# Designing a nanobody against a Chryseobacterium response regulator

The target is a LytR/AlgR family response regulator transcription factor from Chryseobacterium.

Target sequence: MNRKVFIQEIVYFESRGNDVKMVLASSESIISKSTITDVEALLSGKNFVRIHRSFIINAQFVTAFNSNEVLLGIHHIPVGRSYKNEFNAFVTRISKGSVN

Starting nanobody, numbered sequentially: QVQLQESGGGLEQPGGSLRLSCATSGVPVSYLIMGWYRQAPGKQRELVATFSRSGRIDYADFVEGRFTISRDNAKNTVYLQMNGLRPEDTAVYYCHAEYIDLGPDEYYIYWGQGTQVTVSS

Co-folded model of the target and the binder:
């Protein structure tokens, strides 16, 4: 069905084969038929970062992190090995305690 | 508001051709991720072809070079040229689009109403 969502309500995207699951702050999930790479391009310049081959996160929702994962409230999102540079850049932007 | 209108479906013989059109309005088609999907009776909706904003095109394996997706920015329309039609291509074909409206920062997912393609056996 047709949907519209404020991007500030999107917590993260998860790749599921040829589909991408869009997880909202309301706990609703919406299926996008785009690839995660196309979604990443669509979100270019917004406060989203791809930290794993299967995950794009909204930086606005980060509550905690370490070298291996990011917490978005109750959601645990792994950091991919190939995405360490993107993750480190993200950590640098928020490292002054704004996450916690 | 984005609106999608499919046309060009119909009845064909095996080996025949059809050209599907998805006319879009409300946003330049070059701002959209566009795609064609199909659904046969009793089956799940499946990908046929996609056209990214950057111009990257992907096809499902079953297309086997028989279909071509294209975009005409001047007409704000995406096409699916279907050649070498087979009975198993019989389905409702749907146009699909996704984009972000930069004004309100809203993510949109749109589907057309579908156009029937029937290939006689």

All structures and binding outcomes here are computed predictions, not laboratory measurements.

## Step 1

Problem: Is aspartate in place of the binder's Tyr108, in CDR3, a gain, a loss or neutral for predicted binding?

Solution: A gain, and the variant becomes the current lead. Both side chains rest against target Lys4, which binder Tyr110 now also reaches. Removing the bulky ring may make room for that contact.

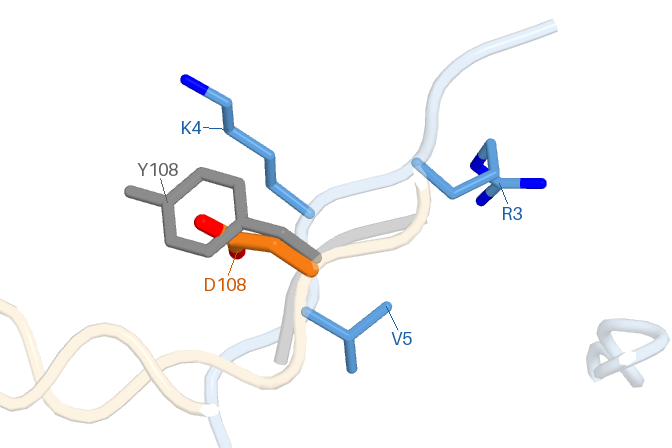
Aspartate (orange) in place of Tyr108 (gray), with target Arg3, Lys4 and Val5 (blue). These views use one predicted model apiece and draw its polar contacts as dashes; the description keeps to bonds found in a majority of the models.

## Step 2

Problem: Does CDR3 tolerate serine in place of Glu98 and methionine in place of Glu106?

Solution: No, predicted affinity falls sharply. Glu98 hydrogen-bonds to target Ser32, Ser34 and the Lys33 backbone, while Glu106 lies against target Val5 and Phe6. The variant cannot be placed reliably. Serine may be too short for those bonds, but either replacement could be responsible.

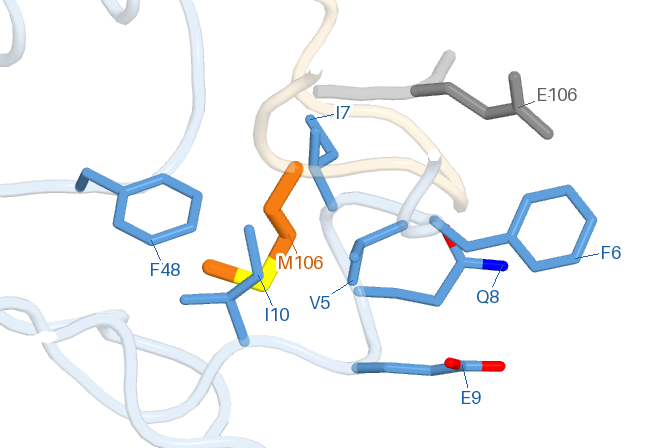
Methionine in place of Glu106, overlaid on the earlier pose near target Val5 and Phe6.

## Step 3

Problem: Are histidine in place of Glu106 and tryptophan in place of Tyr107 a downgrade from the current lead?

Solution: Yes, a large predicted downgrade, with no dependable binding arrangement. Binder Tyr107 pairs its backbone with target Val5 and nestles among target Ile10, Phe13, Met22, Val39 and Leu42. Tryptophan may overfill this hydrophobic pocket, though histidine could contribute.

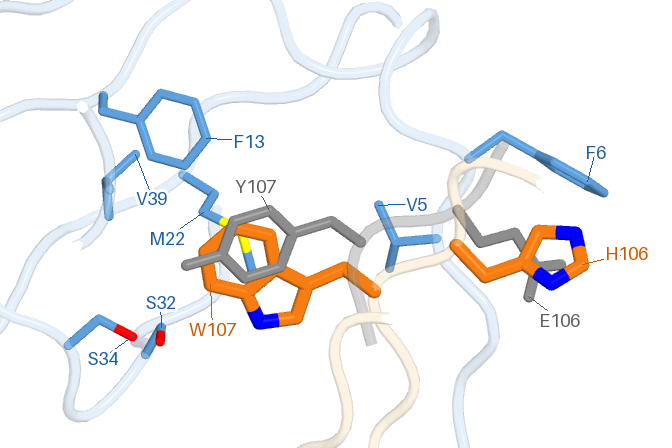
Tryptophan at 107 and histidine at 106, with target Val5, Phe6, Phe13 and Met22.

## Step 4

Problem: Any binding benefit from phenylalanine in place of Ile100 and glycine in place of Asp105, both in CDR3?

Solution: Yes, a predicted benefit, and both are kept. Position 100 retains target Leu42 but leaves Leu43. Glycine preserves the backbone hydrogen bond to target Ile7, while giving up packing there and a salt bridge to target Lys46.

The binder also shifts: its Ile33 and Thr50 meet target Lys33, and its Arg56 meets target Asn18. Its Ile33 leaves target Asp38 and Leu42, and its Tyr37 loses a bond to the Lys33 backbone. These mixed changes do not clearly explain the gain.

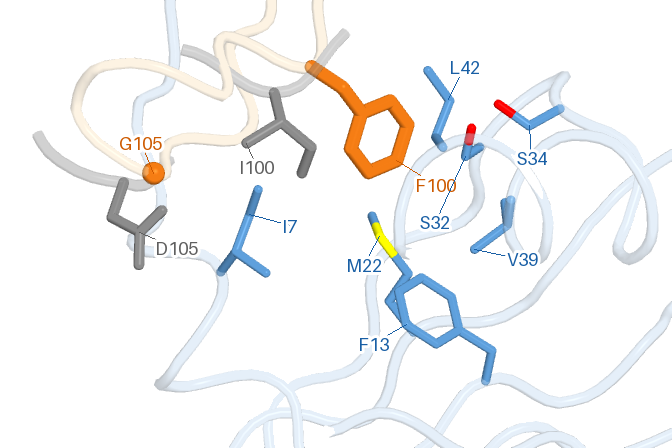
Phenylalanine at 100 and glycine at 105, with target Ile7, Phe13, Met22 and Leu42.

## Step 5

Problem: Gain, loss or neutral: lysine in place of Thr50, in CDR2?

Solution: A large loss in predicted binding. Threonine sits against target Lys33, whereas the variant finds no convincing fit. A longer, positive side chain probably crowds and repels that lysine.

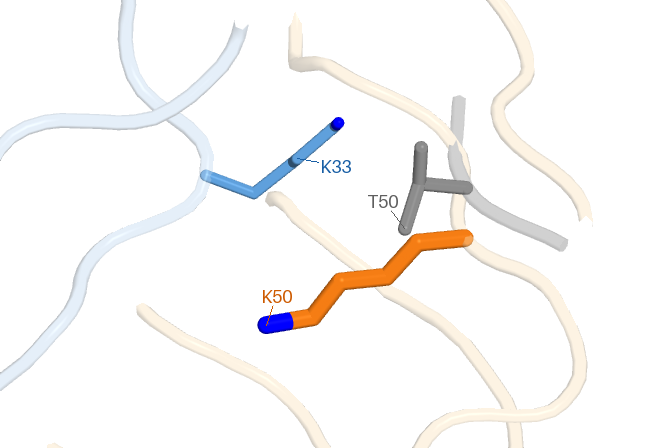
Lysine in place of Thr50, with target Lys33.

## Step 6

Problem: Are arginine in place of Tyr31, in CDR1, and methionine in place of Gly105, in CDR3, tolerated?

Solution: Yes, and predicted affinity even improves greatly, so both join the current lead. Methionine keeps the backbone bond to target Ile7 and adds packing against Ile7 and Lys46. Binder Phe100 gains target Met22, and binder Glu106 gains target Lys4, which loses a hydrogen bond to binder Tyr110. Position 31 has no stable contact before or after, so methionine is the likelier cause, though it is not tested alone.

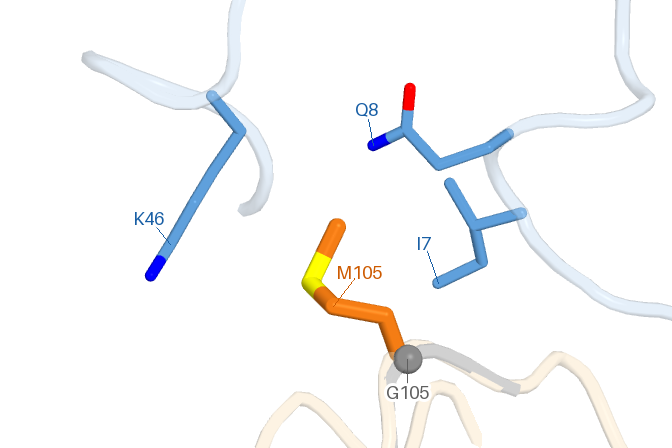
Methionine in place of Gly105, with target Ile7, Gln8 and Lys46.

## Step 7

Problem: Should tryptophan in place of Phe100 and leucine in place of Glu106 count as a downgrade for the binder?

Solution: Yes, a severe predicted downgrade, leaving its placement uncertain. Phe100 fits against target Phe13, Met22 and Leu42, where tryptophan may be too large. Glu106 touches target Lys4 and Phe6, and leucine cannot reproduce its salt bridge to Lys4. The two effects cannot be separated.

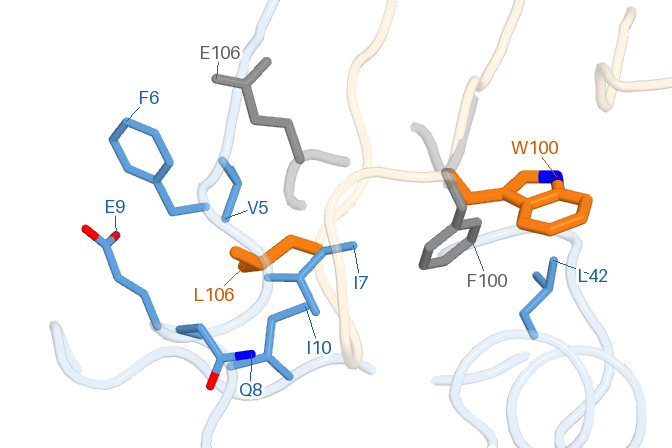
Tryptophan at 100 and leucine at 106, overlaid on the earlier pose near target Phe6, Ile7 and Leu42.

## Step 8

Problem: Does the binder benefit from leucine in place of Phe100 and isoleucine in place of Met105?

Solution: No, the pair is a major predicted liability, and no trustworthy complex emerges. Both remain hydrophobic, so shape probably matters. Leucine may underfill the ring's site by target Phe13, Met22 and Leu42, and branched isoleucine may not span target Ile7 and Lys46 as methionine does.

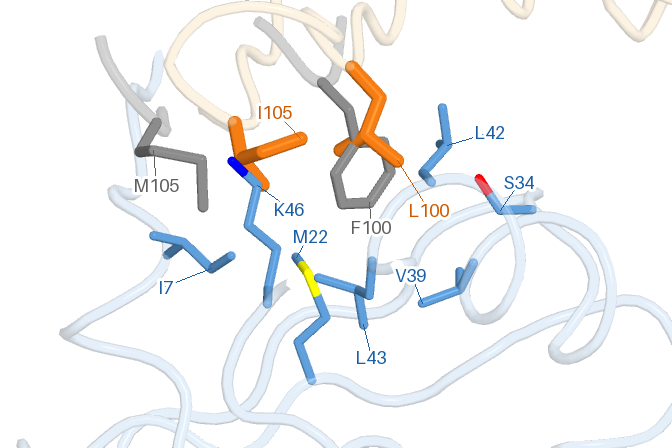
Leucine at 100 and isoleucine at 105, with target Ile7, Met22, Leu42 and Lys46.

## Step 9

Problem: Are glutamine in place of Tyr107 and leucine in place of Tyr110, in CDR3, a gain, a loss or neutral?

Solution: A heavy predicted loss, with no reliable docking. Tyr107 contacts target Met22 and bonds to the Val5 backbone, whereas Tyr110 only grazes target Asn2. Trading the ring at 107 for a polar amide is therefore the stronger suspect.

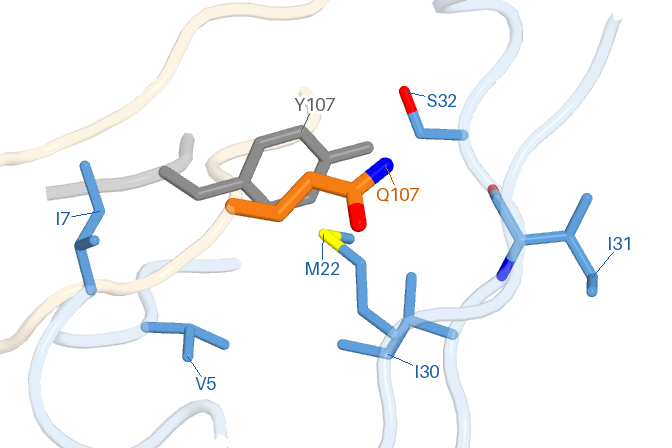
Glutamine in place of Tyr107, overlaid on the earlier pose near target Val5 and Met22.

## Step 10

Problem: Is arginine in place of the binder's Glu106 tolerated?

Solution: Yes, predicted affinity is about unchanged, and the current lead stays. The salt bridge to target Lys4 gives way to neighbouring positive charges, yet arginine still lies against that lysine. The bridge apparently contributes little.

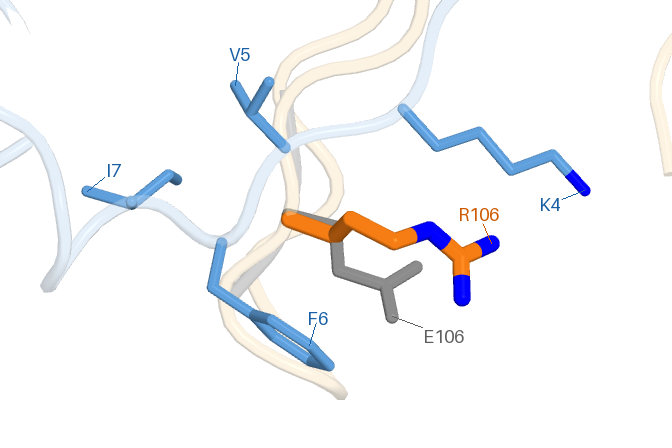
Arginine in place of Glu106, with target Lys4 and Phe6.

## Step 11

Problem: Are lysine in place of Arg53 and aspartate in place of Ser54, in CDR2, a downgrade?

Solution: No, the prediction is a lateral move, and neither is kept. Lysine only brushes target Leu42, where arginine packs. Aspartate brings a like charge near target Asp38, which serine hardly reaches. Binder Phe100 gains target Ile7, perhaps offsetting small costs.

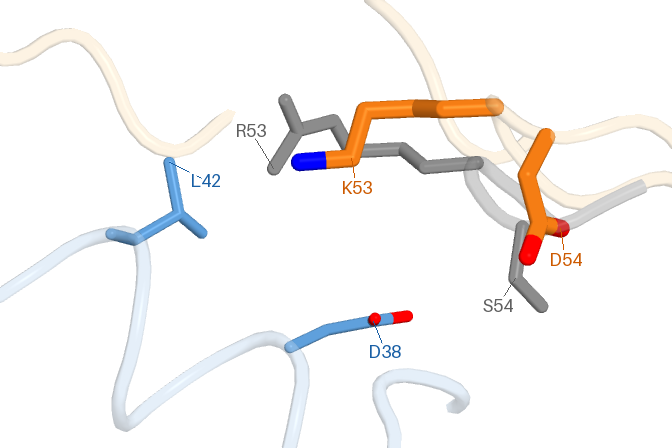
Lysine at 53 and aspartate at 54, with target Asp38 and Leu42.

## Step 12

Problem: Any benefit from glycine in place of the binder's Tyr107?

Solution: None. It is a serious predicted liability, leaving no well-defined complex. Glycine removes the ring that meets target Met22 and may loosen the backbone pairing with target Val5. This lone replacement shows that the side chain at 107 matters to the prediction.

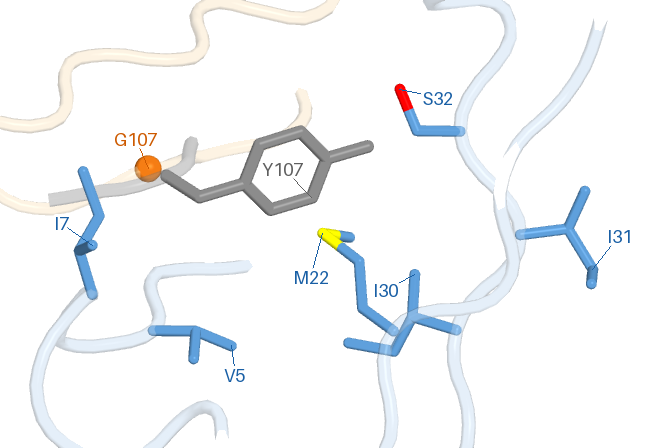
Glycine in place of Tyr107, overlaid on the earlier pose near target Val5 and Met22.

## Step 13

Problem: Gain, loss or neutral: threonine in place of Ser54 and phenylalanine in place of Arg56, in CDR2?

Solution: Neutral for predicted binding, so neither is adopted. Position 54 still skims target Asp38, and position 56 trades a hydrogen bond to the target's Lys33 backbone for contact with Asn18. Binder Glu106 loses packing against target Lys4. A new salt bridge from binder Asp58 to Lys33 and a hydrogen bond from binder Tyr110 to Lys4 may compensate.

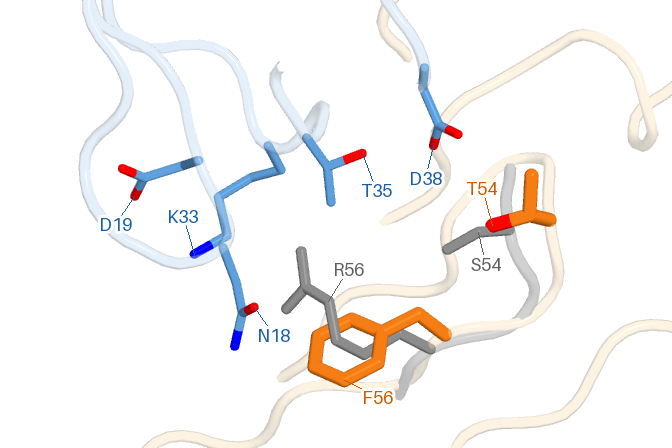
Threonine at 54 and phenylalanine at 56, with target Asn18, Lys33 and Asp38.

## Step 14

Problem: Does the binder tolerate glycine in place of Asp108?

Solution: Yes, modelled affinity is about the same, and aspartate stays. Packing against target Lys4 fades to a light touch on Arg3 and Lys4. Binder Ile109 loses packing with Arg3, while binder Phe100, Met105 and Tyr107 gain it with target Ile7, Gln8 and Val5, respectively. The gain in step 1 may thus owe more to removing tyrosine than to adding charge.

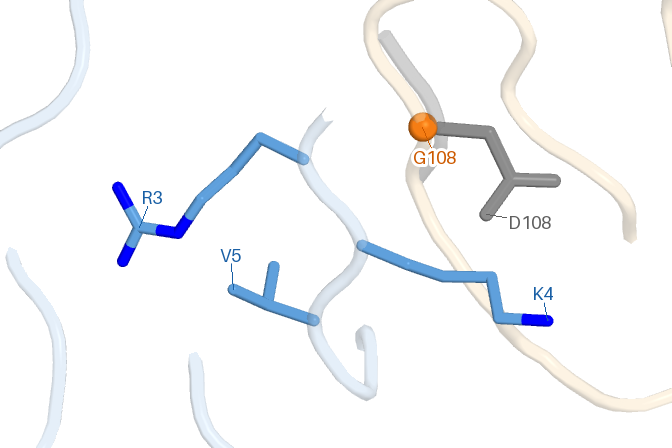
Glycine in place of Asp108, with target Arg3 and Lys4.

## Step 15

Problem: Are isoleucine in place of Met105 and phenylalanine in place of Tyr107 a downgrade from the current lead?

Solution: Yes, a steep predicted downgrade. Both backbone bonds survive, and phenylalanine adds target Ile7, Ile10 and Phe13 to its Met22 contact. However, isoleucine misses target Lys46, binder Phe100 swaps target Met22 for Leu43, and binder Ile109 loses packing with target Arg3. The contacts do not explain so large a drop. Isoleucine also features in step 8, but the missing tyrosine hydroxyl could matter too.

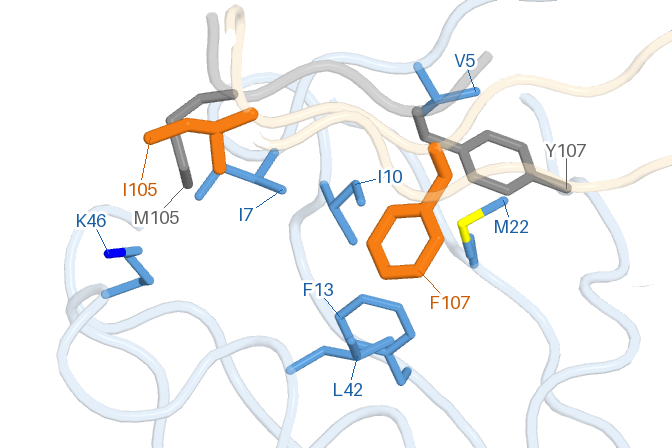
Isoleucine at 105 and phenylalanine at 107, with target Ile7, Phe13, Met22 and Lys46.

## Step 16

Problem: Any binding benefit from aspartate in place of Ile33, in CDR1, and asparagine in place of Phe100, in CDR3?

Solution: None. Predicted binding is far worse, with no credible placement. Ile33 leans on target Lys33 and Ser34, and Phe100 on target Phe13, Met22 and Leu42. Polar replacements probably sacrifice this packing, though neither is isolated.

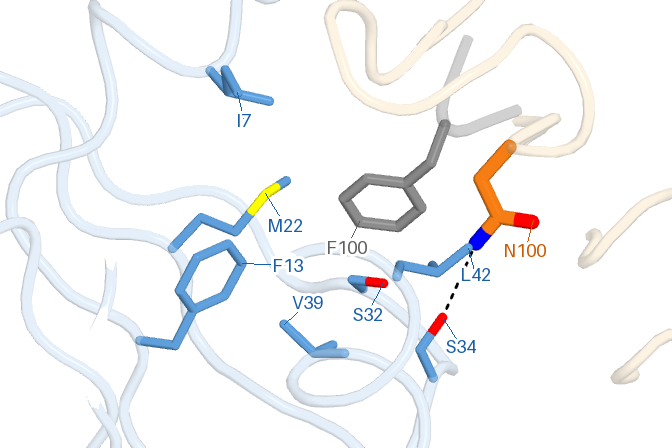
Asparagine in place of Phe100, with target Phe13, Met22 and Leu42.

## What this target wants

The best design comes from step 6 and is predicted to bind far better than the start. It carries Arg31, Phe100, Met105 and Asp108.

Final sequence: QVQLQESGGGLEQPGGSLRLSCATSGVPVSRLIMGWYRQAPGKQRELVATFSRSGRIDYADFVEGRFTISRDNAKNTVYLQMNGLRPEDTAVYYCHAEYFDLGPMEYDIYWGQGTQVTVSS

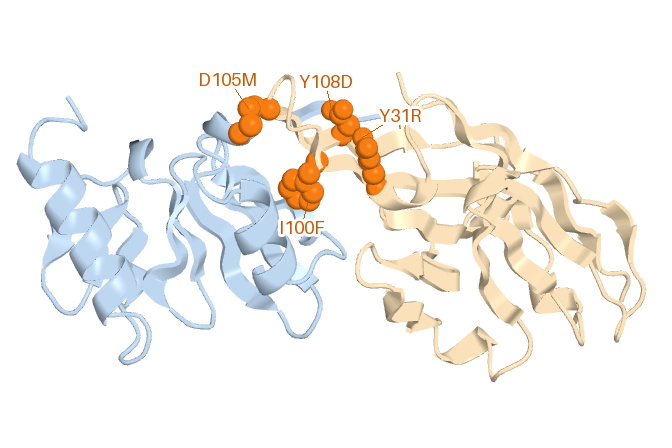
The final complex, with the target pale blue, the binder pale orange and side chains that differ from the start as orange spheres.

The predictions favor a CDR3 whose backbone at 105, 107 and 109 pairs with target Ile7, Val5 and Arg3. They favor phenylalanine at 100 and tyrosine at 107 on the hydrophobic patch around target Met22, and a long, unbranched methionine at 105 across target Ile7 and Lys46. Binder Glu98 supplies hydrogen bonds to target Ser32 and Lys33, while framework Trp111 holds target Met1 and Asn2.

Binder positions 53, 54, 56 and 108 appear more forgiving, and 106 accepts a charge reversal. The clearest things to avoid are lysine at 50 and glycine at 107. On the less certain evidence of paired replacements, the predictions also disfavor tryptophan or polar amides at 100 and 107, leucine at 100, isoleucine at 105 and serine at 98.